Tuning a minibinder against a HEPN domain protein

The starting design is a 66-residue minibinder that rests its second helix, the neighboring loops and the beginning of its third helix against a mostly helical surface. That surface belongs to the target, a HEPN domain-containing protein from the TACK group of archaea.

Target sequence: MAEEDVTLVTAEEILKYAEEEFEKAIKTRDVMLYRNAADKAFFSMVLAVNSYIYRKMNVTPKSHSERRSLLRKMNREDLRALYSDIMKTLHDEAFYEGVYNPKEAEYAIKQVKKMLEEFKKARATSARRQPHSLRVIDEHTIYTSRESPLPTGRA

Starting binder sequence: MKIDKEKVGKAFKDLEGFLKDDEGLLESLGQLSEEQLEILYELLKEMSFAEAERYIKEAVKEYLEQ

Predicted starting complex, target first:
């Protein structure tokens, strides 16, 4: 599907890998793997939020502050609050500060997963109503942001 | 999976802005090409995000200094 959101698909793949690392970290009591898994899950959320904002507003935010501001402008205070909570739990506390709280980290990772599922669902709904001009815009957007050789996240 | 450092440097050379100390990969995540995203994902199988960011920065620096 050439119209699939490669950025969102990649975010889902990173999250899936982070979940596997998180489970392994808990089982083996590997603190470094735990911190790394938490940070990967956080970055999957950031990548997915960028994709979501780009699709809705045709803007690519460059900072956490900008992403949160745009979510608020989109009347998604719920997503803005989740972004901040997930950043605090996974990035600030788990990764940077080394806070070991598997229940809180697991909950945050599940919230990232719910977020990505919502963004995927919203993307699929828009794709079903694709007008000709939207297809051209999608190709133009793809043209301007990559000359990527493709292939499609089959991996 | 083998990760070719020269390939990484070549693929990411145009993201010079994120190589500055003040910019991280986060600022460029939404603009990564399909190739760059694929490489990032493969790196993340082997290392943390912080390590991948460092690896990419070093790979680009080495590529540009050739």

Binder loop residues Leu26 and Leu29 lie against target Val46, with Leu26 also reaching target Phe43. Along the binder's second helix, Glu34 and Leu37 meet target Val6, Tyr41 and Leu44 meet target Ile14, and Lys45 meets target Tyr17. Binder Leu44 and Met47 form backbone hydrogen bonds with target Lys40, while Ser48 touches target Asn36 and Phe49 sits on target Phe43. Every structure here, and every gain, loss or lack of change, is computed rather than measured.

Each trial edits the best binder so far, called the parent sequence. Residues belong to the binder unless marked as the target's.

What happens on changing serine 48 to phenylalanine, in the loop before the third helix?

Result: Predicted binding is weaker, and the edit is dropped. Ser48 fits against target Asn36, whereas the variant has no reliable placement on the target. A large, nonpolar ring may be a poor match for this polar spot.

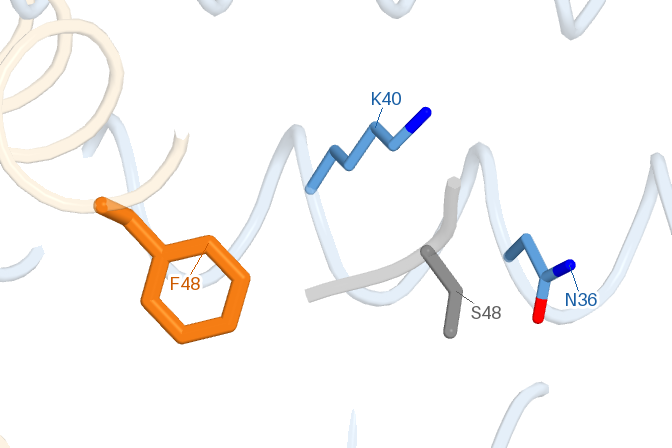
Serine 48 to phenylalanine, overlaid on the parent's pose near target Asn36 and Lys40, with the old side chain gray, the new one orange and target residues blue. Here and below, any dashes link polar atoms that lie close in one sampled model; only those that persist from model to model count as bonds in the text.

What about the next position, changing phenylalanine 49 to glutamine at the start of the third helix?

Result: The predicted effect is strongly negative, so Phe49 stays. Its ring lies on target Phe43, and with glutamine the model cannot settle on a binding arrangement. A polar amide probably covers that aromatic surface poorly.

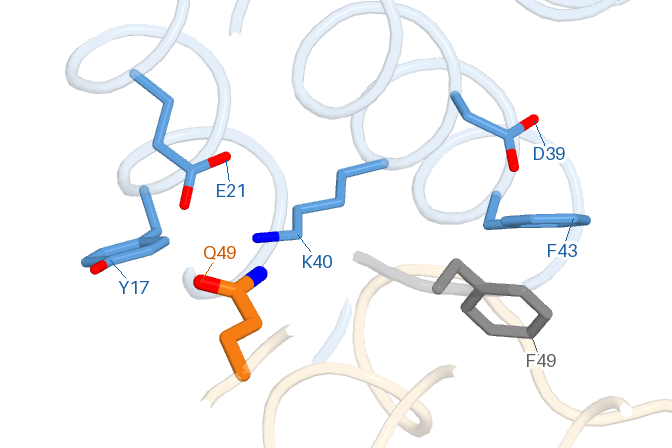
Phenylalanine 49 to glutamine, overlaid on the parent's pose near target Asp39, Lys40 and Phe43.

How does the design respond to changing glutamate 27 to leucine, in the loop before the second helix?

Result: The edit is predicted to diminish binding and is set aside. Glu27 only grazes target Lys62, and the variant cannot be placed with confidence. So light a contact explains little, though a negative charge may suit the nearby target Lys62 and Arg67.

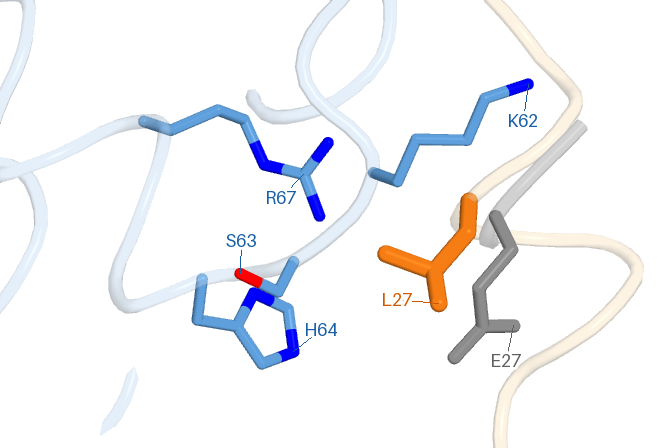
Glutamate 27 to leucine, overlaid on the parent's pose near target Lys62, His64 and Arg67.

What does changing phenylalanine 49 to valine do in the third helix?

Result: Predicted affinity is much higher, and Val49 enters the parent sequence. Valine keeps the contact with target Phe43 and adds one with target Lys40, while Leu25 now reaches target Phe43 too. A smaller hydrophobic side chain plausibly fits better between the target's ring and the hydrocarbon stem of its lysine.

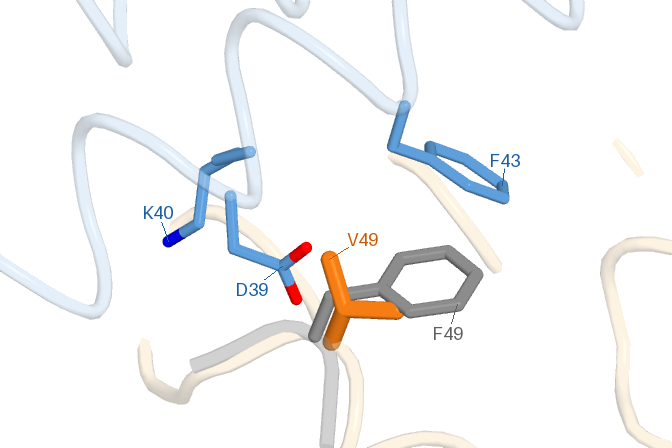
Phenylalanine 49 to valine, with target Asp39, Lys40 and Phe43.

What follows from pairing the loop edits leucine 15 to alanine and serine 28 to asparagine?

Result: The pair is predicted to stabilize the complex, and both edits carry forward. Position 15 has no lasting contact with the target before or after. Asn28 rests against target Lys62, which the shorter serine did not. That contact could be the reason, but the trial does not separate the edits.

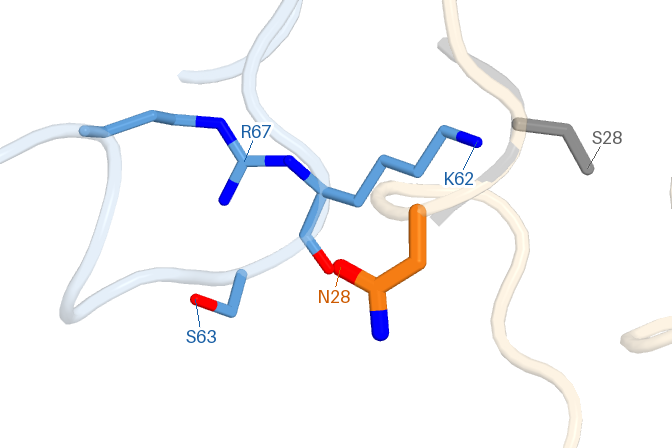
Serine 28 to asparagine, with target Lys62, Ser63 and Arg67.

In the second helix, what is the effect of changing leucine 37 to arginine?

Result: Predicted binding is far weaker, so leucine remains. Leu37 nestles against target Val6, Thr7 and Thr10, but arginine keeps only the valine. The binder shifts, pulling Glu27 off target His64 and Glu34 off target Val6. The methyl groups of this patch seem to suit a compact hydrophobic partner better than a long, charged one.

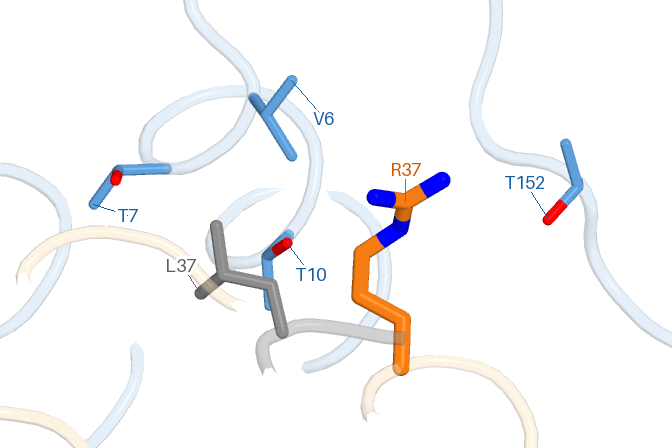
Leucine 37 to arginine, with target Val6, Thr7 and Thr10.

What if one trial changes glutamate 27 to methionine, glycine 30 to aspartate, lysine 45 to methionine and methionine 47 to alanine?

Result: The set is predicted to destabilize the complex greatly, and none of it is kept. In the parent sequence, Glu27 now hydrogen bonds to target His64 and has a backbone hydrogen bond with target Arg67, while Gly30 brushes target Thr60. Lys45 and Met47 have backbone hydrogen bonds with target Tyr17 and Lys40, respectively. The variant yields no dependable structure of the complex, so losing the polar side chain at 27 is only one possible cause.

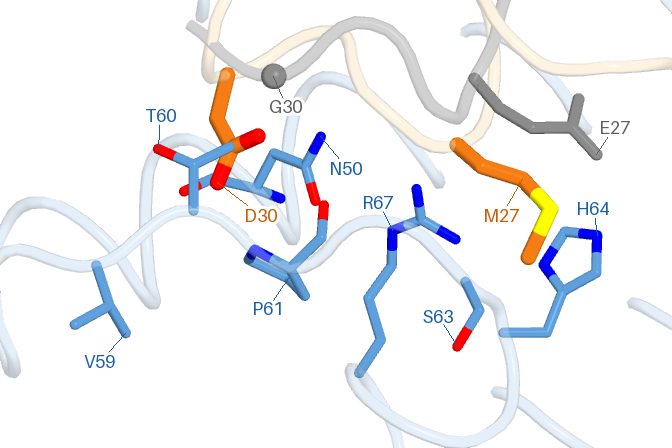
Glutamate 27 to methionine and glycine 30 to aspartate, overlaid on the parent's pose near target Thr60, His64 and Arg67.

How do the adjacent loop edits glycine 30 to threonine and glutamine 31 to serine fare?

Result: Predicted affinity is lower, and the parent sequence stands. Thr30 lies against target Thr60, Pro61 and Lys62, where glycine hardly made contact. Ser31 still skims target Thr60 but loses the glutamine's faint touch on target Tyr54. The added contacts do not explain the decline; perhaps the loop benefits from glycine's flexibility.

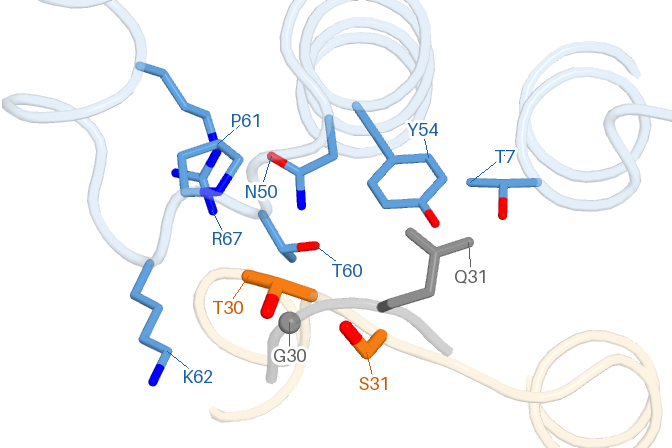
Glycine 30 to threonine and glutamine 31 to serine, with target Tyr54, Thr60, Pro61 and Lys62.

What comes of changing lysine 20 to phenylalanine and glutamine 31 to phenylalanine, both at loop positions?

Result: The predicted effect is negative, and neither edit is retained. Position 20 makes no sustained target contact in either form. Phe31 leans on target Tyr54 more fully than glutamine did, so the contacts leave the loss unexplained.

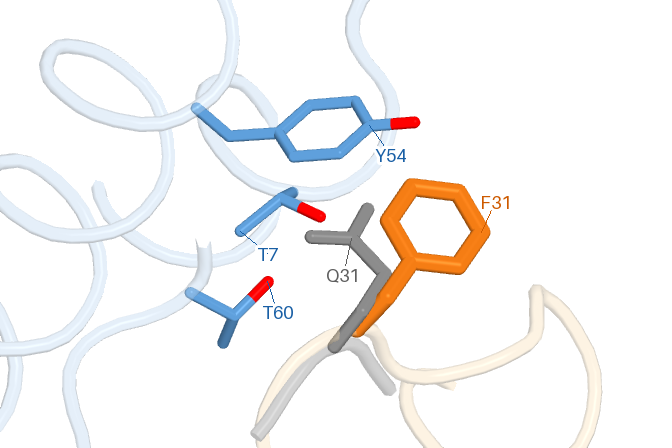
Glutamine 31 to phenylalanine, with target Thr7, Tyr54 and Thr60.

What happens when leucine 26 to valine and glutamate 27 to asparagine in the loop accompany tyrosine 41 to arginine and leucine 44 to arginine in the second helix?

Result: The combination is predicted to diminish binding sharply and is discarded. In the parent sequence, Leu26 covers target Phe43, Glu27 bonds to target His64, Tyr41 meets target Glu13, and Leu44 sits among target Ile14, Lys40 and Phe43. No trustworthy arrangement emerges for the variant. Arg44 would put a positive charge in a largely nonpolar site beside a target lysine, though any of the edits could contribute.

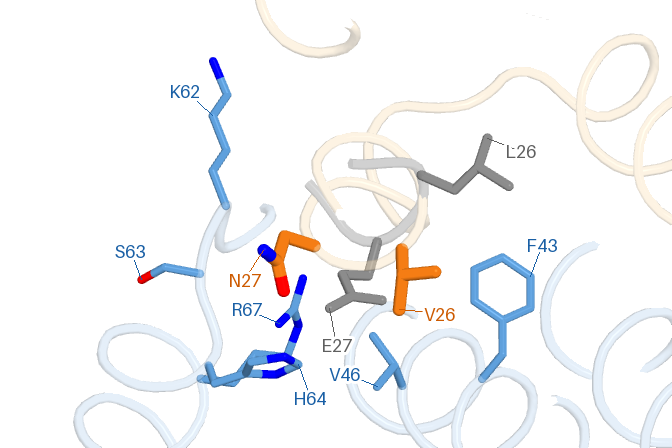
Glutamate 27 to asparagine and leucine 26 to valine, overlaid on the parent's pose near target Phe43, Val46, His64 and Arg67.

How does the binder take to leucine 44 to tyrosine together with valine 49 to tryptophan?

Result: Predicted affinity is much lower, leaving the parent sequence unchanged. Leu44 and Val49 both press against target Lys40 and Phe43, and the aromatic variant has no convincing position on the target. Large rings may overcrowd this shared site.

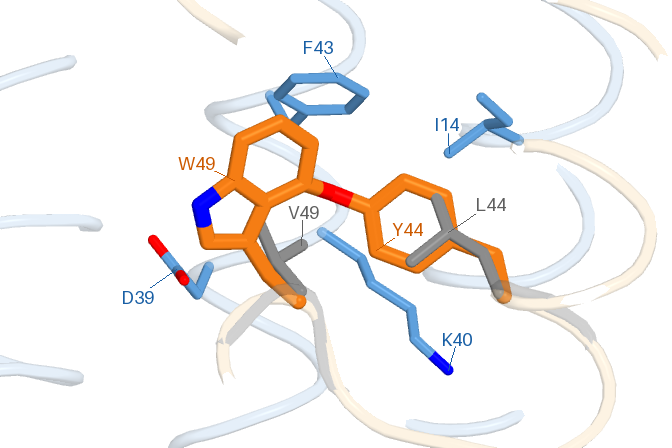
Leucine 44 to tyrosine and valine 49 to tryptophan, overlaid on the parent's pose near target Ile14, Asp39, Lys40 and Phe43.

What is the combined effect of leucine 29 to valine, leucine 40 to isoleucine, tyrosine 41 to lysine and valine 49 to methionine?

Result: Together they are predicted to boost binding, and all join the parent sequence. Leu29 had no stable contact by this stage, whereas Val29 reaches from its loop to target Phe43, Val46 and Leu47. Lys41 keeps the tyrosine's contact with target Glu13, whose charge it may complement, and adds target Thr10 and Tyr17. Met49, like valine, meets target Asp39, Lys40 and Phe43. In exchange, Ile40 only grazes target Phe43, where leucine sat firmly, Glu27 stops resting on target His64, and Leu37 leaves target Val6. No single edit can take the credit.

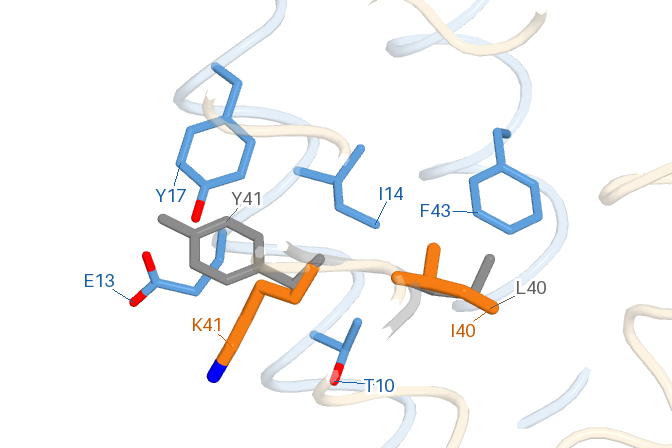
Tyrosine 41 to lysine and leucine 40 to isoleucine, with target Thr10, Glu13, Tyr17 and Phe43.

Where do leucine 25 to glycine, glutamate 34 to lysine, isoleucine 40 to leucine and methionine 49 to glutamine leave the design?

Result: Predicted binding is weaker, so the edits are dropped. Gly25 loses the leucine's contact with target Phe43, and Gln49 keeps that ring but gives up target Asp39 and Lys40. Contacts at 34 and 40 are unchanged. Glu27 and Leu37 regain target His64 and Val6, while Leu26 and Val29 lose target Val46 and Leu47, respectively. Thinner hydrophobic coverage is a likely cause.

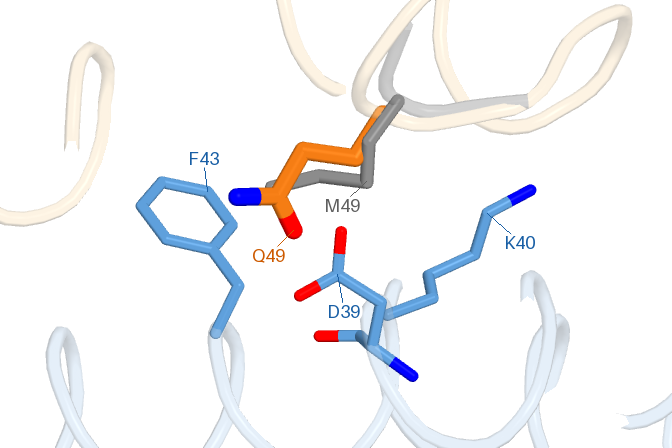
Methionine 49 to glutamine, with target Asp39, Lys40 and Phe43.

What about the helix edits glutamate 34 to proline and methionine 49 to phenylalanine?

Result: The predicted effect is large and negative, and neither is kept. Pro34 retains only a trace of the contact with target Val6, Phe49 lacks the methionine's contact with target Lys40, and Lys41 loses target Thr10. This agrees with phenylalanine's earlier showing against valine, although proline may also disturb the second helix.

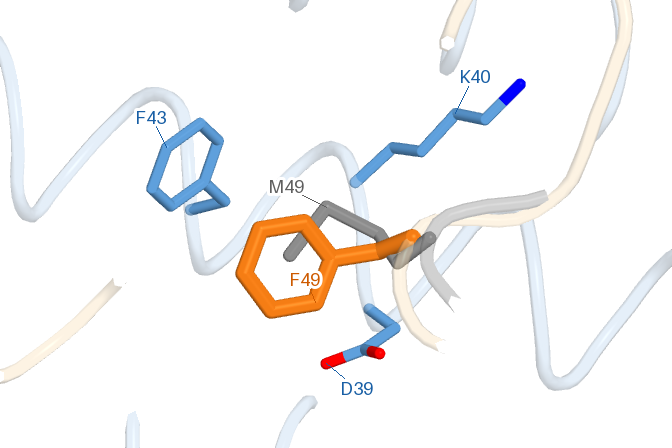
Methionine 49 to phenylalanine, with target Asp39, Lys40 and Phe43.

What do the loop edits leucine 26 to tryptophan and serine 48 to tryptophan bring?

Result: They are predicted to destabilize the complex and are left behind. Trp48 extends beyond target Asn36 to target Met32 and Leu33. Gln31 and Leu37 gain contacts, and Met49 adds a backbone hydrogen bond with target Asn36. However, Leu26 spanned target Phe42, Phe43 and Val46, and Trp26 keeps only target Phe43. Leu25 slips off that ring, and Val29 off target Val46 and Leu47. Gains at the rim apparently cannot repay losses at the hydrophobic center.

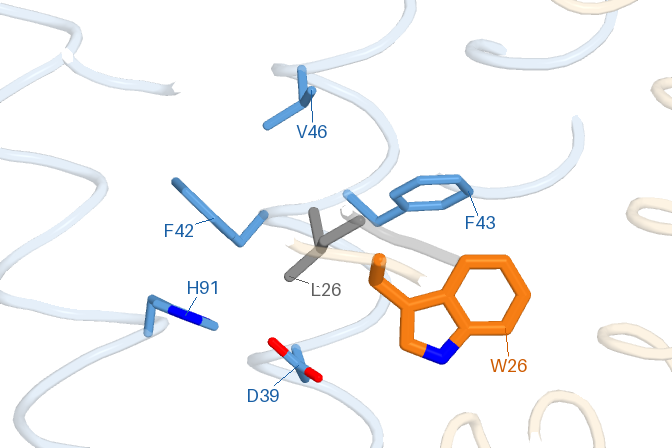
Leucine 26 to tryptophan, with target Phe42, Phe43 and Val46.

How does the design fare with leucine 26 to valine, glutamine 31 to alanine, lysine 45 to tyrosine and methionine 49 to glutamate?

Result: Predicted binding is much weaker, and the parent sequence holds. Val26 and Tyr45 keep their predecessors' partners, and Ala31 loses just a glancing touch on target Lys62. Glu49 lets go of target Lys40 and puts a negative charge close to target Asp39. Ile40 settles onto target Phe43, but Leu37 loses target Thr10. Charge repulsion is a plausible cause, though it is not tested alone.

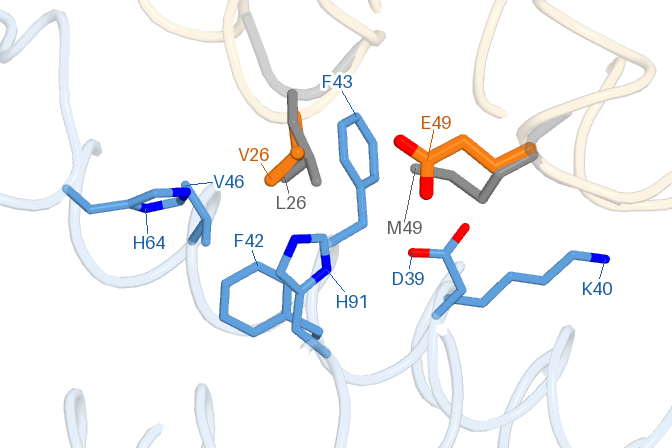
Leucine 26 to valine and methionine 49 to glutamate, with target Asp39, Lys40, Phe42, Phe43 and Val46.

The best design overall carries Ala15, Asn28, Val29, Ile40, Lys41 and Met49, and its predicted affinity is far higher than the starting design's. Its interface is modelled with confidence.

Final binder sequence: MKIDKEKVGKAFKDAEGFLKDDEGLLENVGQLSEEQLEIIKELLKEMSMAEAERYIKEAVKEYLEQ

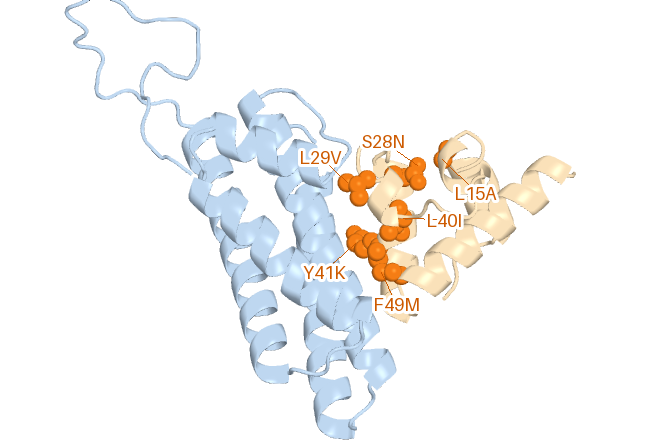
The whole final complex, with the target pale blue, the binder pale orange and side chains that differ from the start as orange spheres.

The predictions favor a binder that covers target Phe43 and its neighbors with moderately sized hydrophobic side chains: leucine at 25, 26 and 44, valine at 29, and valine or methionine at 49. They also favor Leu37 against target Thr7 and Thr10. The evidence is most direct at 37 and 49, since the others changed only in groups. Around this center, the preferred design has Lys41 by target Glu13, Lys45 on target Tyr17, glutamate at 27, a small serine at 48, and backbone hydrogen bonds joining 44 and 47 to target Lys40. The predictions argue against aromatic, polar or acidic side chains at 49, arginine at 37 and probably at 44, and bulky loop edits that add outlying contacts while uncovering the target's hydrophobic center.